The nanobody covered a patch of bacterial arsenate reductase made up of several helical stretches and a neighbouring lysine-bearing loop. The structures and outcomes below all came from a computer model and remain plausible but untested predictions.

Target: MYTIYGIKNCSTMKKAFTWLESEGLAYTFVDYAKQKPSLEDLQRWQAGFGELPVNKAGTTFRKFKEAYEAASAEEQAQLLIANPSALKRPILEGPGLLLKSFKAEEWAHHLIKS

Starting nanobody: QVQLVESGGGLVQPGGSLRLSCVDSRSFFSRSLKNWYRQAPGKERELVAALFTSGRAVYADSVKGRFTISRDNAKNTVYLQMRDLKPEDTAVYYCNLVPPYSTVQDPWGQGTQVTVSS

Computed backbone of the complex, before any changes:
């Protein structure tokens, strides 16, 4: 069972859903717009990725970039919880698996090969 | 039913001051990140200030040195002290509390209008 996190009305998310379904992979979707991640979620993702999964290139991040850069690491996670549109999407999580951004070849390598 | 209630907005001349208040009686008030956002007509809502439980605050560059966020945990109230107001500060101001655990996304309150005009 996989959990995919993101914002439903996003073309990249639609591609990820379609790919998972076409591969017959079961998943639960967590919509950031309806349910904010917890600090524990952000800490787990930071540990797994080696960094917080922030989309620094996006327009949402630019609106609070200065506040974010002035914040400590834990405070940065809290700001991302408050501004979840700045999180990278999708995030895919499963047993022994944590991926960010949809890339079909990368996801196939991790989800199909084993 | 619990709702955030913003107040303290109004019409003010450039260079003037206002103090906004936000009351939220929910039990997690003291443990939440406290935020002020604003939304000008035709623009997206933007973060203005955030106050961490430690008492440390961060601000948007456009308001640094002019705005101060603070709280009174006993009154379940967040404040935004605005000084040296400029026409570009004209917006509806919203407060928002974010606990450290996963919650349903809060609906925004009605906000409080700040208009800076001669």
């Amino acid at each position: 069972m996989y959990t995919i996190y993101g914002i439903k009305n996003c073309s990249t998310m639609k591609k990820a859903f379609t790919w998972l379904e076409s591969e017959g992979l079961a998943y639960t979707f967590v919509d950031y717009a309806k349910q904010k991640p917890s600090l524990e979620d952000l800490q787990r993702w930071q540990a797994g990725f080696g960094e917080l999964p922030v989309n620094k290139a996006g327009t949402t991040f630019r609106k609070f970039k200065e506040a974010y850069e002035a914040a400590s690491a834990e405070e940065q996670a809290q700001l991302l919880i408050a501004n979840p549109s700045a999180l990278k999407r999708p995030i895919l999580e499963g047993p022994g698996l944590l991926l960010k951004s949809f890339k079909a070849e990368e996801w196939a390598h991790h989800l199909i090969k084993s | 039913q619990v709702q955030l209630v913003e107040s303290g907005g109004g019409l003010v001349q450039p260079g003037g001051s206002l103090r906004l208040s936000c009351v939220d009686s929910r039990s997690f008030f003291s443990r939440s990140l406290k935020n002020w956002y604003r939304q000008a007509p035709g623009k997206e809502r933007e973060l203005v200030a955030a106050l961490f439980t430690s008492g440390r605050a961060v601000y948007a560059d456009s308001v640094k040195g002019r705005f101060t966020i603070s709280r009174d945990n006993a009154k379940n109230t967040v404040y935004l002290q605005m000084r040296d107001l400029k026409p570009e500060d004209t917006a509806v101001y919203y407060c928002n509390l974010v606990p450290p655990y996963s919650t349903v996304q809060d609906p925004w309150g009605q906000g409080t209008q700040v208009t800076v005009s001669s």

Residues were numbered sequentially along each chain, not by an antibody scheme. The binder's CDR1 and CDR2 lay against the target's helical surface around E75, Q78 and L79, its framework reached target K63, F64 and E66, and its CDR3 ran along target K34 to L39. All mutations were in the binder, and each trial was built on and compared with the best design so far.

Trial 1 made L97Y in CDR3, where the leucine had no lasting contact with the target. The mutation was predicted to be neutral and was not kept. The tyrosine found no partner either, which probably explained the indifference.

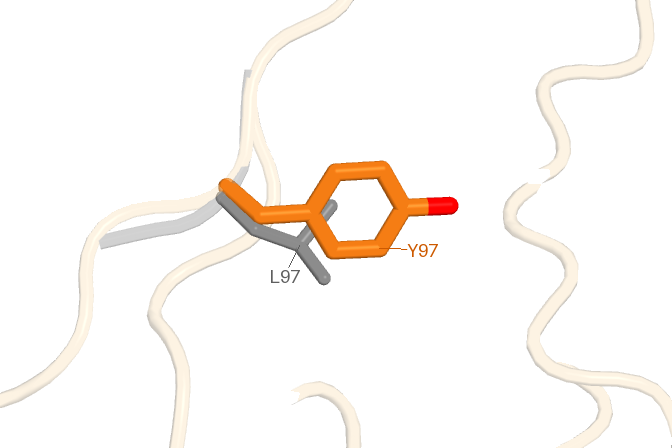
L97Y, with no target residue near enough to draw; close-ups show the old side chain in gray, the new one in orange and target residues in blue. Here and below, any dashes link polar atoms that lie close in one sampled model; the discussion ignores those that don't recur across predictions.

Trial 2 made S54Y+R56Y in CDR2. S54 only grazed target E75, whereas R56 lay against E75, formed a salt bridge with it and hydrogen-bonded to the backbone of target A70. The pair was predicted to be severely damaging, and the model could not place the binder reliably. Tyrosine cannot replace arginine's positive charge beside a glutamate, though the added bulk at 54 may also have mattered.

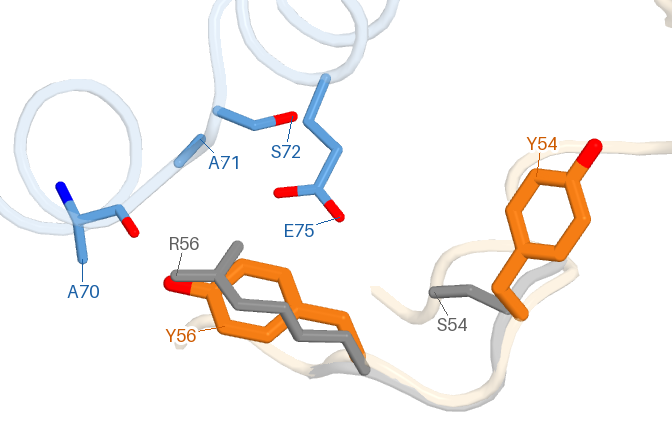
S54Y+R56Y laid onto the earlier pose, beside target A70, A71, S72 and E75.

Trial 3 made T103Y in CDR3, at a threonine that shared a backbone hydrogen bond with target K36. This was predicted to be tolerated, without gain, and the starting design stayed. The tyrosine preserved that bond and leaned on K36. Binder Q105 also gained a bond to K36, while P100 lost its packing on target L39. A main-chain contact can plausibly survive very different side chains.

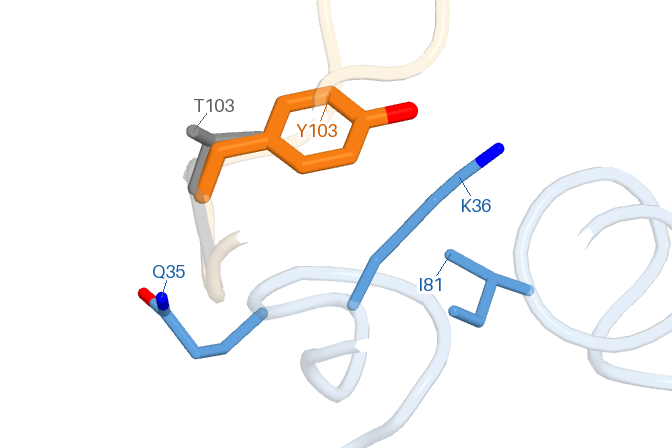
T103Y beside target Q35, K36 and I81.

Trial 4 made L33P in CDR1, where the leucine rested on target Q78 and L79. Proline was predicted to be beneficial, and this became the best design so far. It touched only Q78, and the binder shifted. Binder T53 gained hydrogen bonds to Q78 and L47 met target A82, while the E44 salt bridge to target K63 and the Y37 bond to target N83 disappeared. The benefit probably came from this repositioning, since residue 33 itself touched less.

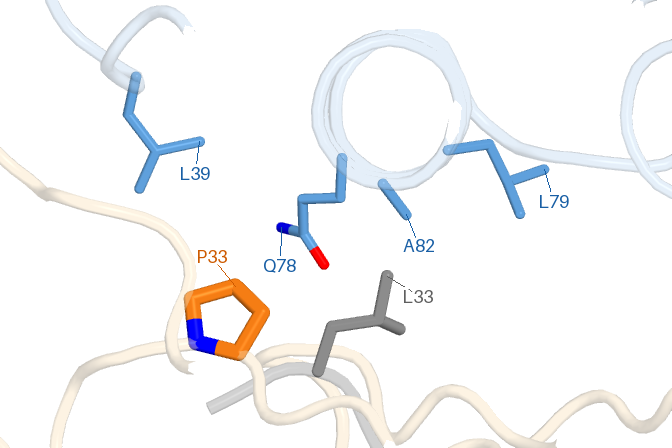
L33P beside target L39, Q78, L79 and A82.

Trial 5 made D106W in CDR3, replacing an aspartate salt-bridged to target K36. The change was predicted to be strongly deleterious, leaving no dependable pose. A large neutral ring in place of a short acid presumably deprived the lysine of its charge partner.

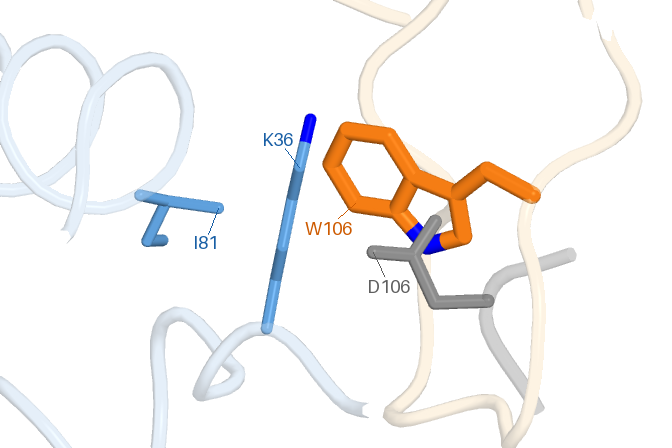
D106W beside target K36 and I81.

Trial 6 made P33Y, at the proline lying against target Q78. It was predicted to be highly damaging, and no convincing complex emerged. This site had accommodated leucine and proline, so tyrosine was probably too large for the space against the helix.

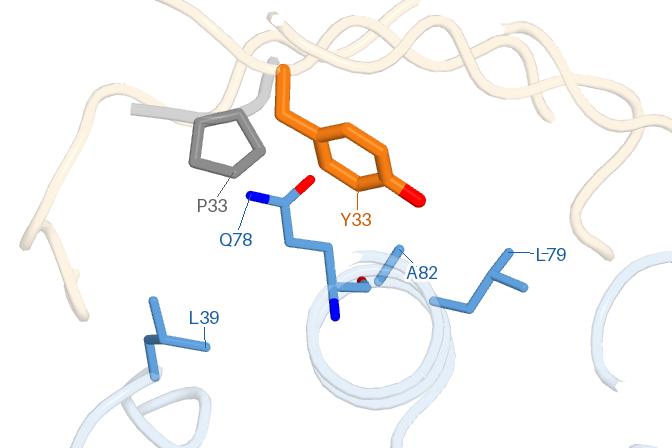
P33Y beside target L39, Q78, L79 and A82.

Trial 7 made P33L+Q105V. P33 touched target Q78, while Q105 in CDR3 had no persistent partner in this pose. Together they were predicted to be deleterious and were dropped. Leucine again covered Q78 and L79, and valine lay on target K34 and Q35. The binder moved, recovering some starting contacts but losing the T53 bonds to Q78. Undoing the arrangement that came with proline may have been the cost, although the mutations could not be judged separately.

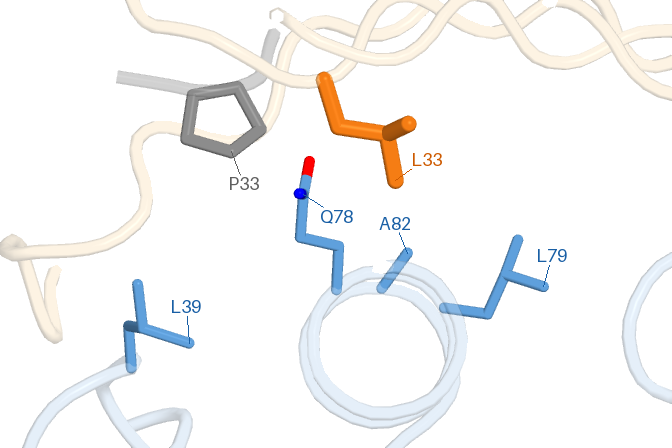
P33L beside target L39, Q78, L79 and A82.

Trial 8 made F52N in CDR2, where the phenylalanine spread across target E75, Q78 and L79. Asparagine was predicted to be severely deleterious, and the binder's placement became uncertain. A small polar amide probably could not cover the leucine and the nonpolar stems of its neighbours as the ring had.

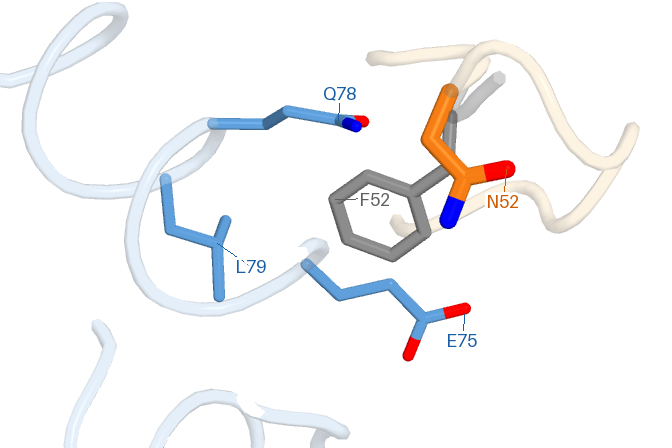
F52N laid onto the earlier pose, beside target E75, Q78 and L79.

Trial 9 made S102G+D106E in CDR3. S102 hydrogen-bonded to target Q35, S38, E40 and D41, and D106 paired with target K36. The combination was predicted to be damaging. Neither new residue held a contact, and in the shifted pose binder L97, V98 and P99 also lost contacts along target K36 to L39. Glycine lacks the hydroxyl and loosens a loop, while glutamate holds its charge farther out, so either could have been responsible.

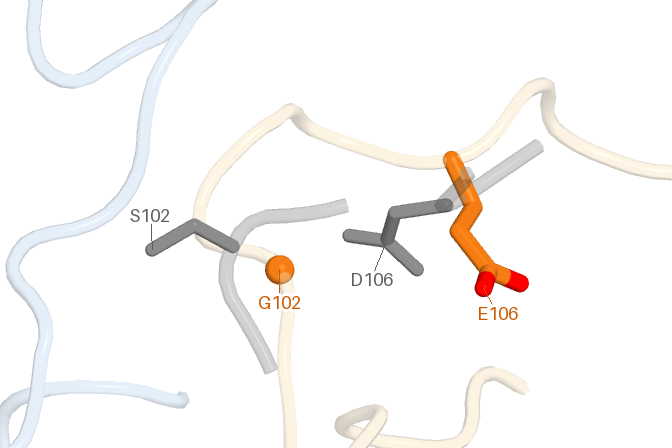
S102G+D106E, with the old binder laid onto the new pose and no target residue near enough to draw.

Trial 10 made P100V, at a CDR3 proline whose backbone bonded to that of target E40. Valine was predicted to be deleterious. The bond survived and binder Y101 came to rest on E40, but S102 lost its backbone bond to E40 and T53 its bonds to target Q78. The short, branched side chain apparently disturbed the fit without adding packing of its own.

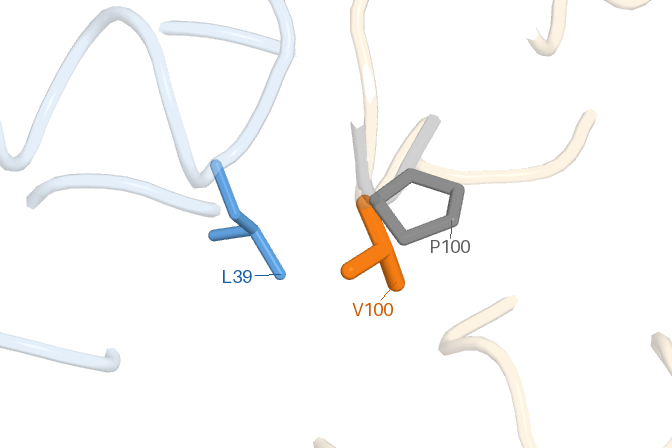
P100V beside target L39.

Trial 11 made P100N, at the same proline bonded to target E40. This was predicted to be very damaging, with no trustworthy pose to inspect. One possible reason was that asparagine gave up proline's rigidity while bringing a polar group near the hydrophobic target L39.

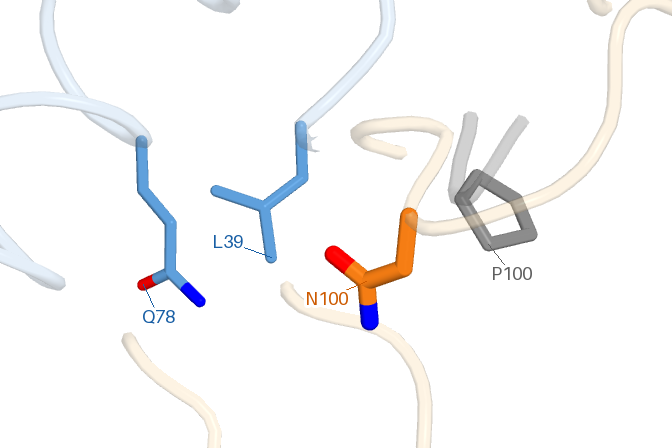
P100N beside target L39 and Q78.

Trial 12 made P100M+Q105V, replacing the proline bonded to target E40 and the unengaged glutamine. The predicted effect was neutral, so the L33P design remained the best so far. Methionine bonded to the backbone of target L39 and reached in among L39, A77, Q78 and I81, while valine lay along target K34 to K36. As the pose moved, binder N96 and L97 lost their bonds to K36, and D61 neared the like-charged target E66. Gains and losses seemed to cancel.

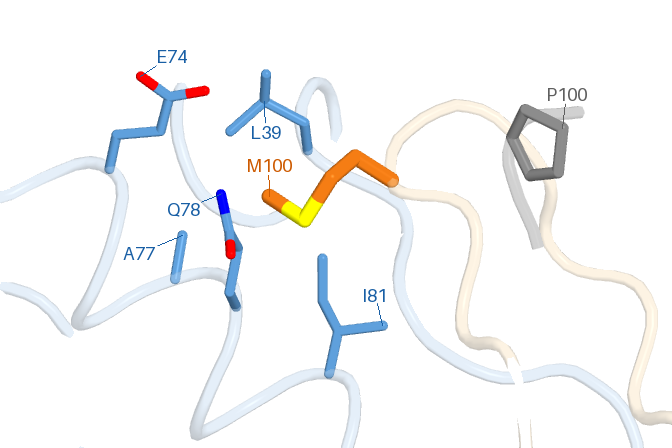
P100M beside target L39, E74, A77, Q78 and I81, with the old binder laid onto the new pose.

Trial 13 made P99T+Y101F in CDR3. P99 sat on target S38 and bonded to the backbone of L39, while Y101 only brushed target S38 and E40. The model predicted the pair to be damaging. Both new residues hydrogen-bonded to target K36, and the shifted binder regained the E44 salt bridge to target K63 but lost its Y37 and L47 contacts with target A82. These exchanges did not clearly explain the decline.

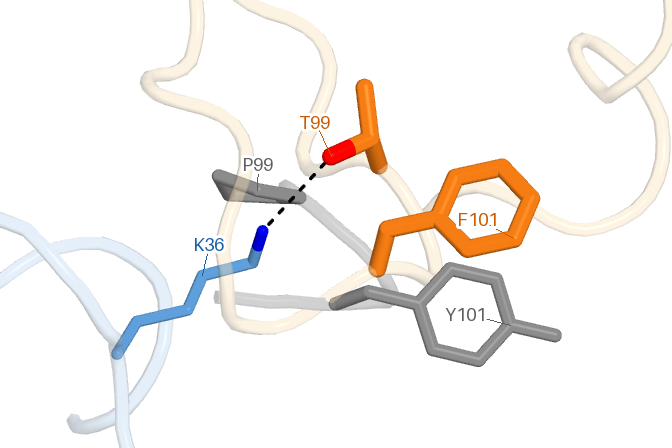
P99T+Y101F beside target K36, with the old binder laid onto the new pose.

Trial 14 made P99D+Q105V, again replacing the proline against target S38 and L39 and the glutamine without a partner. This pairing was predicted to be advantageous, and it joined L33P in the best design so far. D99 bonded through its backbone to target K36, and V105 rested on target K34 and Q35. The pose shifted, with binder T53 settling against target Q78 and R56 regaining the backbone of target A70, while N96 and L97 released K36. An acid may have suited this lysine-bearing loop, but D99 showed no salt bridge and neither mutation was tested alone.

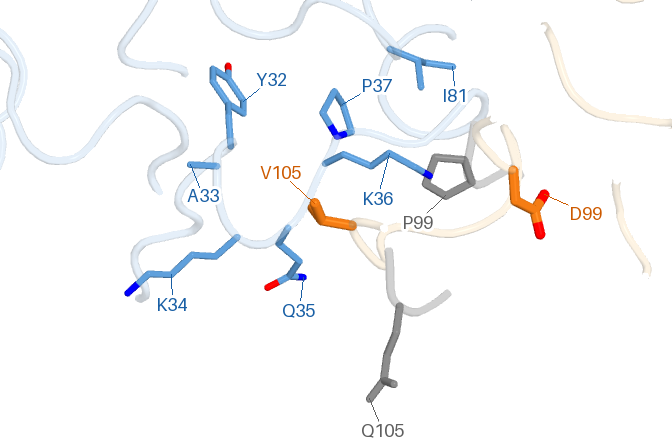
P99D+Q105V beside target Y32 to P37 and I81.

Trial 15 made Y101L+V105Y. Y101 now lay on target L39, and V105 on target K34 and Q35. The two were predicted to be tolerated, with no advantage, and were not retained. Y105 stretched over target Y32, K34, Q35, K36 and P84 and bonded to the Y32 backbone, whereas L101 merely skimmed target S38. Wider coverage at 105 may have offset the lost packing at 101.

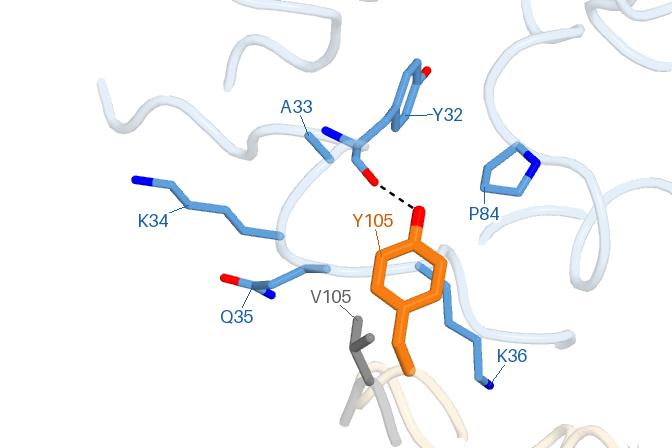
V105Y beside target Y32 to K36 and P84.

Trial 16 made P33L+P100M. P33 touched target Q78, and P100 shared a backbone bond with target L39. The pair was predicted to be beneficial and was kept. L33 covered Q78 and L79 again, while M100 retained the backbone bond and added packing on target Q78 and I81. The two nonpolar chains probably covered this helix more fully. Neither had been part of an improvement in earlier combinations, suggesting that their value depended on each other or on D99.

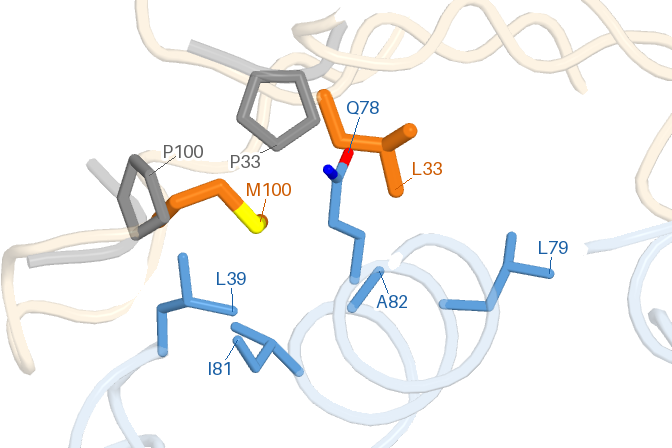
P33L+P100M beside target L39, Q78, L79, I81 and A82.

This design was the best overall. It carried P99D+P100M+Q105V, with the original leucine back at 33, and was predicted to be far better than the start, although confidence in its modelled interface was only moderate.

Final nanobody: QVQLVESGGGLVQPGGSLRLSCVDSRSFFSRSLKNWYRQAPGKERELVAALFTSGRAVYADSVKGRFTISRDNAKNTVYLQMRDLKPEDTAVYYCNLVDMYSTVVDPWGQGTQVTVSS

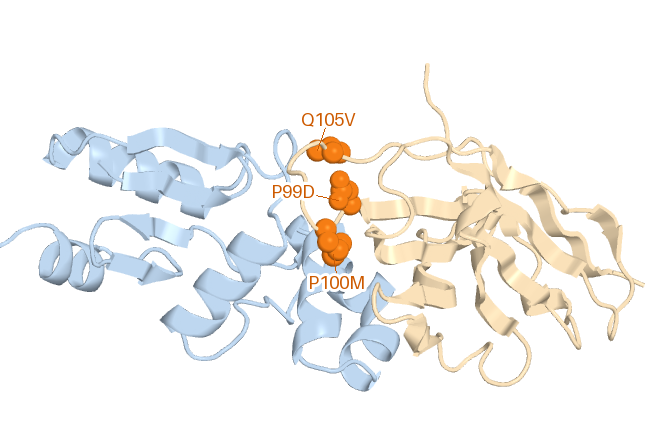
The final complex, with the target in pale blue, the binder in pale orange and side chains that differ from the start as orange spheres.

The predictions favored nonpolar cover for the target helix bearing Q78, L79 and I81: a phenylalanine at binder 52, leucine or proline at 33 depending on context, and, in the final combination, a long, flexible methionine at 100. Around this patch they favored polar partners, with binder T53 bonding to target Q78, R56 pairing with target E75 and D106 with target K36. CDR3 held K36 largely through backbone bonds, with aspartate at 99 and valine at 105 favored as a pair, while 97 and 103 accepted tyrosine without benefit. The changes to avoid, by these predictions, were tyrosine at 33, asparagine at 52 or 100, valine at 100, and tryptophan at 106, along with the pairs S54Y+R56Y, S102G+D106E and P99T+Y101F.